# Fitting a minibinder to an Actinomycetota phosphatase-domain protein

The surface this binder covers is made of a short strand, parts of two helices and the neighboring loops, with nonpolar side chains lying among charged and polar ones. It belongs to a tyrosine-specific protein phosphatase domain-containing protein from Actinomycetota, and the sequence shown may be just one of its domains. The binder has 82 residues.

Target: MKAKWAEGIEPKNFVWVIKDSLAICERPGGYGEHHRRVRRQEEIIWIRQNEFDVLYSLIAGSHNLHNYEELGMPFRHRPWPAHDQLAQFMEAIFTEIRSAISAGQKVVVHKELVGERVCGLMAAYLLWAGLVPTGPQVTAIAERIFQQRLGPHGRELVEIAIGMEPEQETT

Starting binder: MDLKKLKKQFKKLYKLAKEYYGFNVGSSDKQFDKYEDAFIKLMPDFDFDEEKYKSDPKEAFNIMNYLLLAIDEVKKQDDDDQ

Co-folded model of the target and the binder:
């Protein structure tokens, strides 16, 4: 029997940030002692079946990356950095995400959990990319989309993005 | 644009915001009418383009911002009435 009936399962706390372009979720299969190998496989299969072009893993460790290769899921590992490197990390990953979306790619980003940091990162992206014009507006929008407060860690990322200026193209 | 047309457009926009972004004010029908009235006051020349909303994330987020401003205005009124 072909794997046609081996259906994927939506990852926990999957959320569209930009409908059909940019999403976030929990680590496929869970994290720590709750991590399940079968659930991980099913959730990666779901991501493939929903035609995501690239998965970004923000987890510091690299020991699970082979699971993406084994299941044919294109991925990039961009581990969450030390605090003093946040602005540099954010500029690099935002540039990559914007380029991918501009090329028509569908992107999913995960960390361990859908918490303050990944939600704040997505809010900061919306501000940095010029999709939402102010920090207060993007915070309010993000908290409605993610159904949780950004908290101090998430608001810090929005504040960092306020200080960033994306490179402007001149003709 | 007349009021009837604006209300029809708001209902369409609200439905799409719920469907595509999970945007939900979690309110009764009376609260919905208050949000609708506040939104129309904020955007009296609103002319909803469904295809642009679906294809242009910047426009979608701009409209979501006005929905949030309408929600905030209604919350201020409810708090003052307490």
């Amino acid at each position: 029997m072909k794997a046609k009936w081996a259906e994927g399962i939506e990852p926990k706390n999957f959320v569209w940030v930009i409908k059909d372009s940019l999403a976030i979720c929990e680590r496929p299969g869970g994290y720590g002692e709750h991590h399940r190998r079968v659930r991980r496989q099913e959730e990666i299969i779901w991501i493939r079946q929903n035609e995501f072009d690239v998965l970004y893993s923000l987890i510091a460790g690299s020991h699970n990356l082979h699971n993406y290769e084994e299941l044919g899921m294109p991925f990039r590992h961009r581990p969450w950095p030390a605090h003093d490197q946040l602005a540099q990390f954010m500029e690099a990953i935002f540039t990559e995400i914007r380029s991918a979306i501009s090329a028509g790619q569908k992107v999913v980003v995960h960390k361990e959990l859908v918490g303050e940091r990944v939600c704040g990162l997505m809010a900061a992206y919306l501000l940095w990319a010029g999709l939402v014009p102010t920090g207060p507006q993007v915070t309010a929008i993000a908290e409605r989309i993610f159904q949780q407060r950004l908290g101090p860690h998430g608001r810090e990322l929005v504040e960092i993005a306020i200080g960033m200026e994306p490179e402007q193209e001149t003709t | 644009m007349d009021l009837k047309k604006l209300k029809k457009q708001f209902k369409k926009l609200y439905k799409l915001a719920k469907e595509y972004y999970g945007f939900n004010v979690g309110s009764s029908d009376k609260q919905f009418d208050k949000y609708e009235d506040a939104f129309i006051k904020l955007m009296p020349d609103f002319d909803f383009d469904e295809e642009k909303y679906k294809s242009d994330p910047k426009e979608a987020f701009n409209i979501m911002n006005y929905l949030l401003l309408a929600i905030d205005e209604v919350k201020k009124q409810d708090d003052d009435d307490q």

Every structure here is computed, as is every verdict on whether an edit helps or harms binding; nothing is measured. Each variant is made from the running best and compared with it. All edits are to the binder.

## The nonpolar patch and the loop beside it

What does F61Y do? Binder F61, in helix 4, rests against target I18, L126, L131, V132 and I141.

Result: Predicted binding is improved, and this variant becomes the running best. Y61 keeps L126, V132 and I141, trades I18 and L131 for I145, and hydrogen-bonds to the backbone of target V17. Tyrosine probably suits this spot because its ring covers nonpolar side chains while its hydroxyl reaches a polar backbone partner.

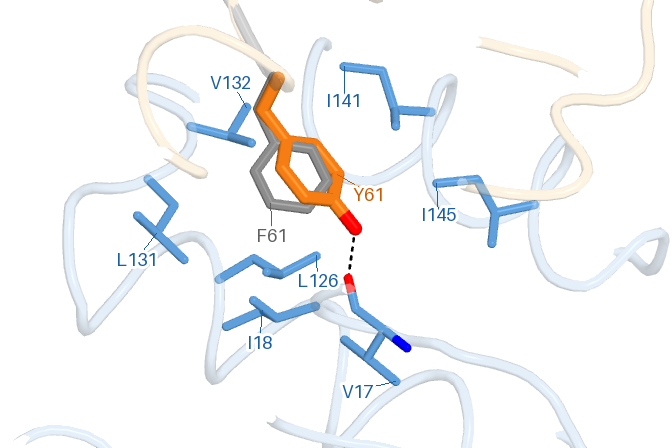
F61Y among target V17, I18, L126, L131, V132, I141 and I145, with the old side chain gray, the new one orange and target residues blue. Only one of the repeated predictions is pictured each time, with dashes for its possible hydrogen bonds; some don't hold up in repeat predictions, and the text doesn't count them.

How do N24D and Y61F fare together? Binder loop residue N24 hydrogen-bonds with target R144, including backbone to backbone, while Y61 bonds to V17 and covers the nonpolar patch.

Result: The modelled interaction gets much weaker, and no reliable placement of the binder emerges. Removing the hydroxyl and charging the loop could each contribute, but this pair cannot separate them.

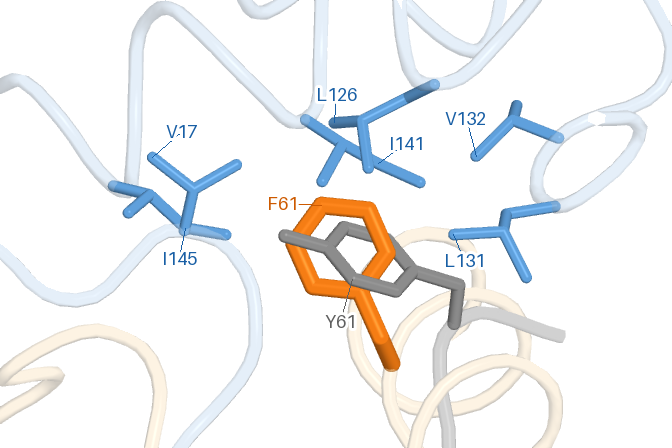
Y61F, overlaid on the earlier pose, with target V17, L126, V132, I141 and I145.

## The body of the binder

What follows from L69E? Binder L69 lies in helix 4 and has no lasting contact with the target.

Result: Predicted binding is reduced, so leucine stays. E69 does not engage the target either, and the contacts leave the loss unexplained.

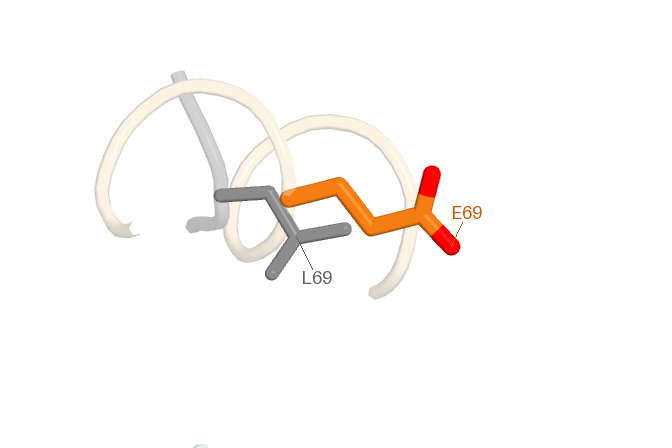
L69E, with no target residue near enough to draw.

How does the design respond to L6A? Binder L6, in helix 1, makes no regular contact with the target.

Result: The edit is predicted to impair binding. A6 is likewise out of contact. The smaller side chain may support the binder's own fold less well, though the interface offers no evidence for this.

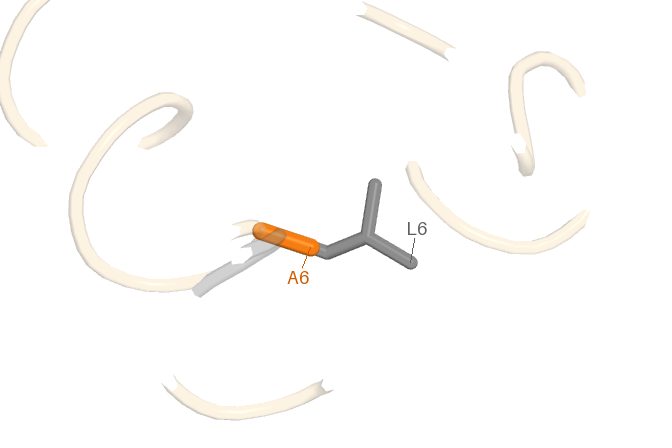
L6A, with no target residue in drawing range.

What about K30E? It reverses the charge of a residue in binder helix 2 that has no stable target partner.

Result: The modelled interaction gets weaker, and K30 remains. The glutamate finds no partner either, so no direct contact accounts for the change.

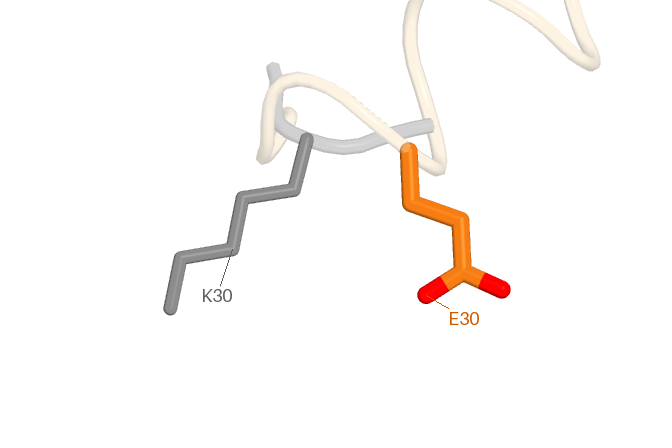
K30E, with the old binder overlaid on the new pose and no target residue close enough to show.

## The edges of the patch

What happens with P57E? Binder P57, in helix 4, lies against target I18 and L131.

Result: Predicted binding is sharply reduced, and the model cannot settle on a bound arrangement. A compact, nonpolar proline plausibly fits these greasy side chains better than a longer, polar residue does. Its rigid ring may also help shape the helix.

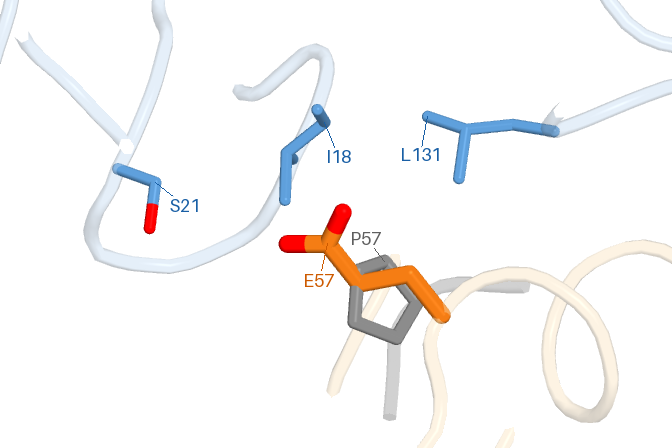
P57E near target I18, S21 and L131.

What do N24Q and L68V do as a pair? Binder N24 hydrogen-bonds with target R144, and L68, in helix 4, touches target A140.

Result: The modelled interaction gets stronger, and both edits enter the running best. Q24 preserves the bonds to R144 and also leans on target Q147, while V68 touches I141 as well as A140. Glutamine's extra reach, valine's compact branched shape or both may be responsible.

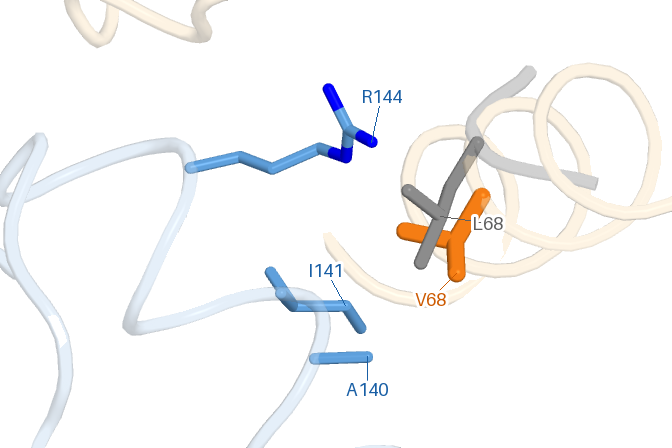
L68V beside target A140, I141 and R144.

## Helix 1, the loop and the facing side of helix 4

What comes of Y20F with F23Y? Binder Y20, in helix 1, lies against target K19, and F23, in the following loop, against target R144.

Result: The pair is predicted to impair binding severely. F20 still meets K19, but Y23 no longer holds R144. Binder Y21 loses its hydrogen bond to the K19 backbone, and Q24 loses its bonds to R144. The whole segment seems to sit differently, though neither edit can be singled out.

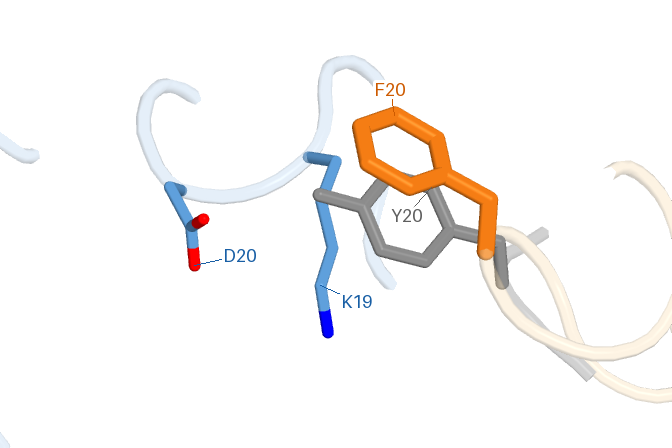
Y20F with target K19 and D20.

How do Y20L, F23L and G26A fare? Binder Y20 touches target K19, F23 touches R144, and loop residue G26 only grazes R144.

Result: Predicted binding is reduced. L20 keeps K19, L23 touches R144 and I145, and V68 now reaches R144. However, A26 has no lasting contact, and Q24's hydrogen bonds to R144 disappear. The added nonpolar packing may not repay those bonds; which edit disturbs them is unresolved.

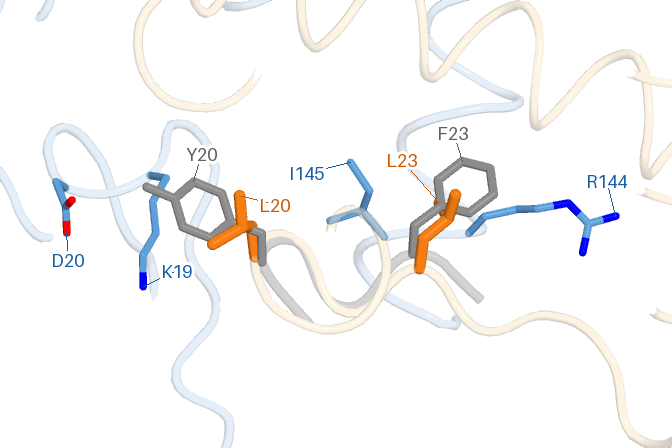
Y20L and F23L with target K19, D20, R144 and I145.

What is the effect of I71M? Binder I71, in helix 4, sits against target R144.

Result: The modelled interaction gets weaker. M71 still touches R144, but the backbone-to-backbone bond between that arginine and binder Q24 is gone. The longer, more flexible methionine may shift how R144 meets the loop.

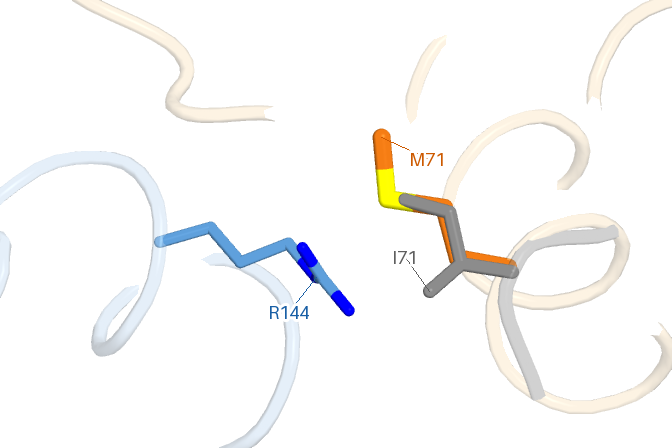
I71M next to target R144.

What happens when G22H accompanies Y61V? Binder G22, in the loop, makes a backbone hydrogen bond to target Q147. Y61 bonds to V17 and contacts L126, V132, I141 and I145.

Result: Predicted binding drops steeply, with no dependable model of the complex. Valine has neither tyrosine's reach nor its hydroxyl, and histidine may restrict a backbone shape that glycine allows. Either could be enough.

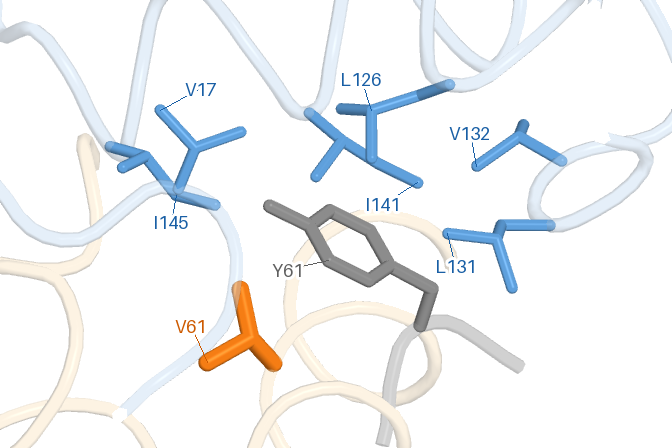
Y61V, overlaid on the earlier pose, with target V17, L126, V132, I141 and I145.

How does the design take Y21L and Q24T? Binder Y21, in helix 1, contacts target V17, I18, K19 and I145 and hydrogen-bonds to the K19 backbone. Q24 bonds with R144 and touches Q147.

Result: The modelled interaction gets far weaker, and the binder's position becomes uncertain. Leucine lacks the broad ring and hydroxyl of tyrosine, while threonine's branching near the backbone could alter the loop. Their separate effects are unknown.

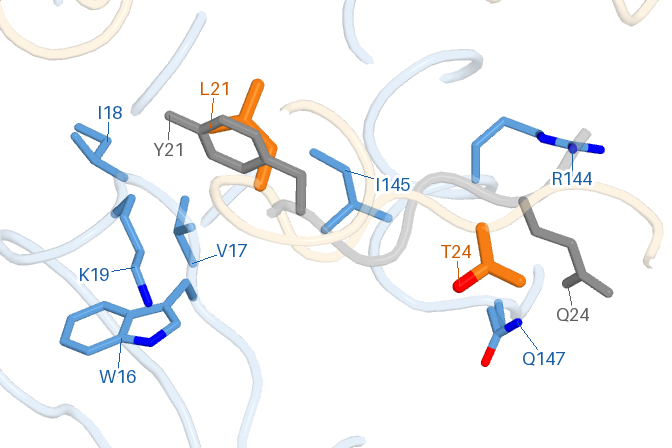
Y21L and Q24T with target W16, V17, I18, K19, R144, I145 and Q147.

What do Y20M and M64Y do? Binder Y20 rests on target K19, and M64, in helix 4, on target I145.

Result: Together they are predicted to impair binding greatly, leaving no trustworthy docked structure. A rigid ring may crowd the space beside I145 that flexible methionine fits, although the loss of the Y20 ring could also matter.

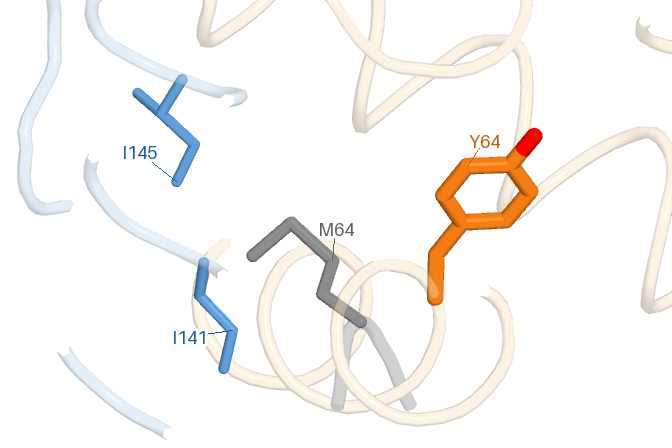
M64Y, overlaid on the earlier pose, with target I141 and I145.

What does F23N do alone? Binder F23 lies against target R144.

Result: Predicted binding is greatly reduced, and no bound arrangement is well supported. Arginine offers a nonpolar stem and a flat charged tip, both good partners for a phenyl ring. Small, polar asparagine probably cannot replace that packing. The earlier variants carrying tyrosine or leucine here also lost ground, but they contained other edits.

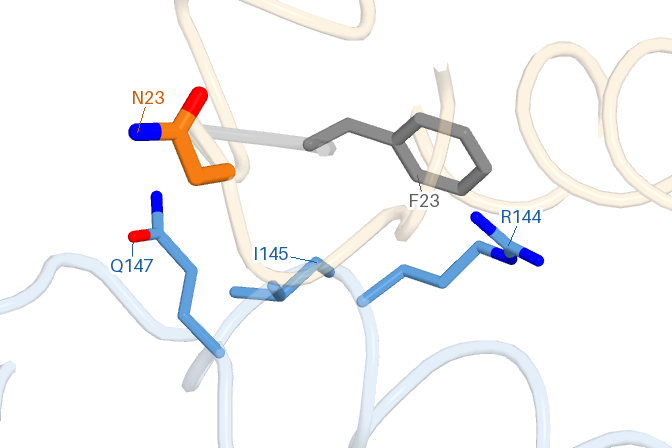
F23N, overlaid on the earlier pose, with target R144, I145 and Q147.

## The periphery and helix 4

What follows from L42R with D79E? Binder L42 is in helix 2 and D79 in helix 4; neither is in regular contact with the target.

Result: The pair is predicted to improve binding and joins the running best. R42 and E79 also have no lasting target partners, so the contacts do not explain the gain. An effect on the binder's own helices or surface charge is possible.

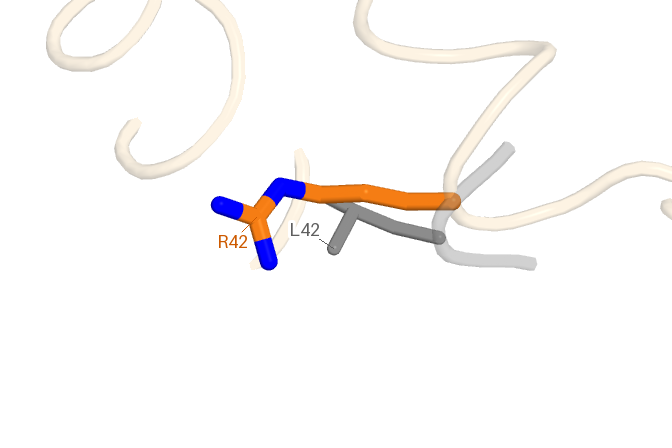
L42R, with no target residue near enough to draw.

How do N62K, N65G and L69E fare together? All lie in binder helix 4, where N65 touches target Q137 and I141, while N62 and L69 have no stable target contact.

Result: Predicted binding is improved, and all three edits are carried forward. K62 stays out of contact, G65 only brushes Q137 and I141, and E69 grazes Q137. Binder K75 comes near target R144, a pairing of like charges that would normally be unfavorable. Removing the side chain at 65 might let the helix settle better, but the contacts give no clear cause. Since L69E alone reduced predicted binding in an earlier design, either its effect depends on context or the other edits outweigh it.

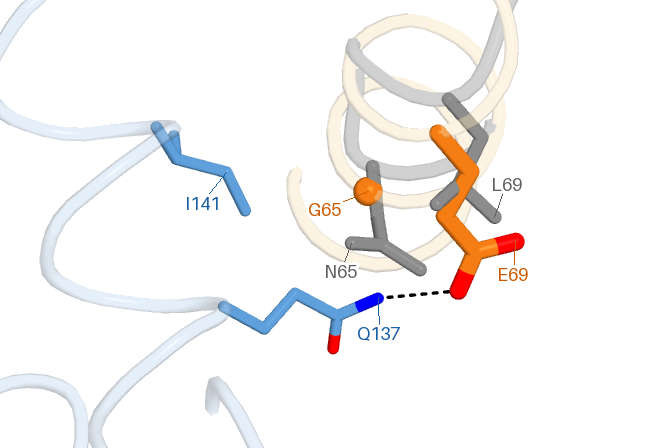
N65G and L69E near target Q137 and I141.

What happens with P57H? Binder P57 still rests on target I18 and L131.

Result: The modelled interaction gets much weaker. H57 keeps I18 but loses L131, which binder Y61 now touches. As with glutamate, a larger and more polar side chain seems a poor substitute for proline's compact ring.

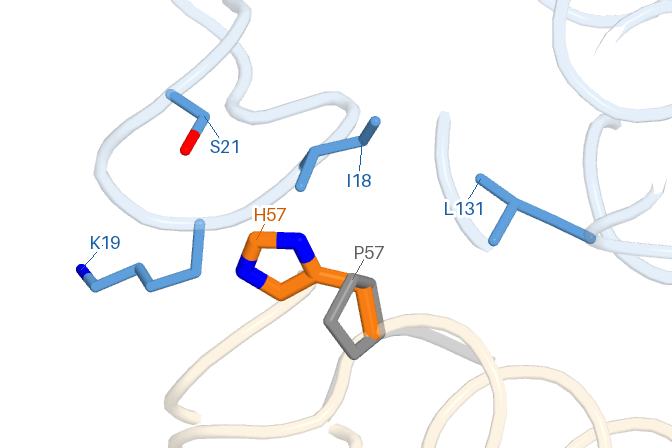
P57H with target I18, K19, S21 and L131.

What does Y61F do by itself? Binder Y61 hydrogen-bonds to the backbone of target V17 and contacts L126, V132, I141 and I145.

Result: Predicted binding is reduced, so tyrosine stays. F61 keeps those nonpolar contacts and adds L131, but the hydrogen bond is absent. Binder Y21 also loses V17, and P57 loses L131. This mirrors F61Y and suggests that the hydroxyl helps position both the ring and its neighbors.

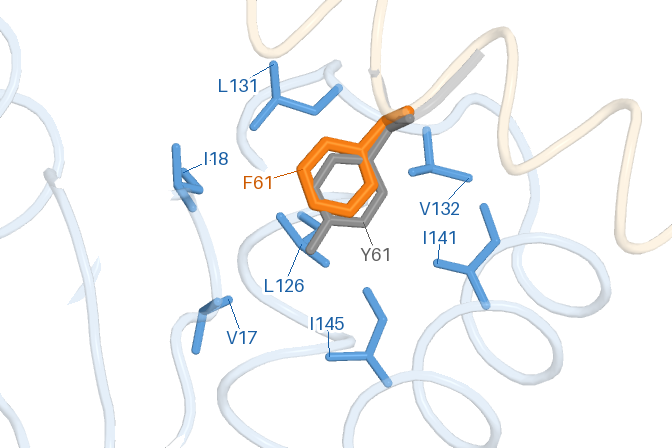
Y61F among target V17, I18, L126, L131, V132, I141 and I145.

## The whole interface

The overall best design carries N24Q, L42R, F61Y, N62K, N65G, L68V, L69E and D79E. Its predicted binding is much stronger than the starting binder's, and its interface is modelled with confidence.

Final binder: MDLKKLKKQFKKLYKLAKEYYGFQVGSSDKQFDKYEDAFIKRMPDFDFDEEKYKSDPKEAYKIMGYLVEAIDEVKKQDEDDQ

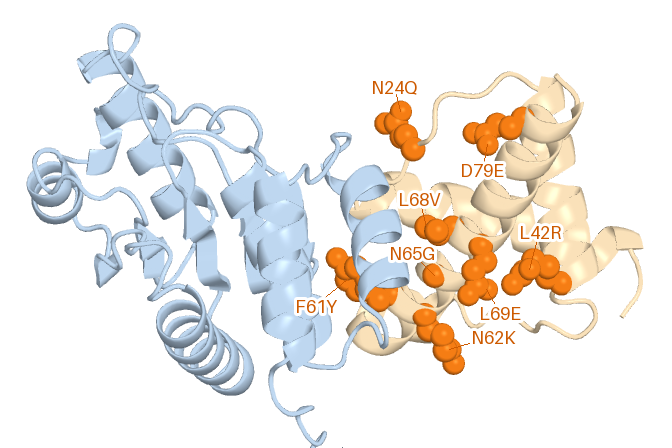
The final complex, with the target pale blue, the binder pale orange and side chains that differ from the start as orange spheres.

On the target's nonpolar patch, the predictions favor tyrosine at binder position 61, with its ring on L126, V132, I141 and I145 and a hydrogen bond to the V17 backbone. Compact proline is preferred at 57, against I18 and L131. Binder M64 on I145 and V68 on A140 and I141 extend the nonpolar cover, while K58 touches L131 and forms a salt bridge with target E169.

Along the strand and around R144, the predictions favor keeping binder Y20 against K19, Y21 across W16 to K19 and I145, G22 bonded to Q147, and a phenyl ring at 23 against R144. Of these, only position 23 was edited alone. Glutamine at 24 arrived in an improved pair, although its bonds to R144 are not among the final model's contacts.

The predictions argue against larger polar residues at 57, losing the hydroxyl or ring at 61, asparagine at 23, methionine at 71, and edits that disturb the backbone hydrogen bonds to target K19 and R144. They also caution against treating positions outside the interface as free to change, since edits there move predicted binding in both directions.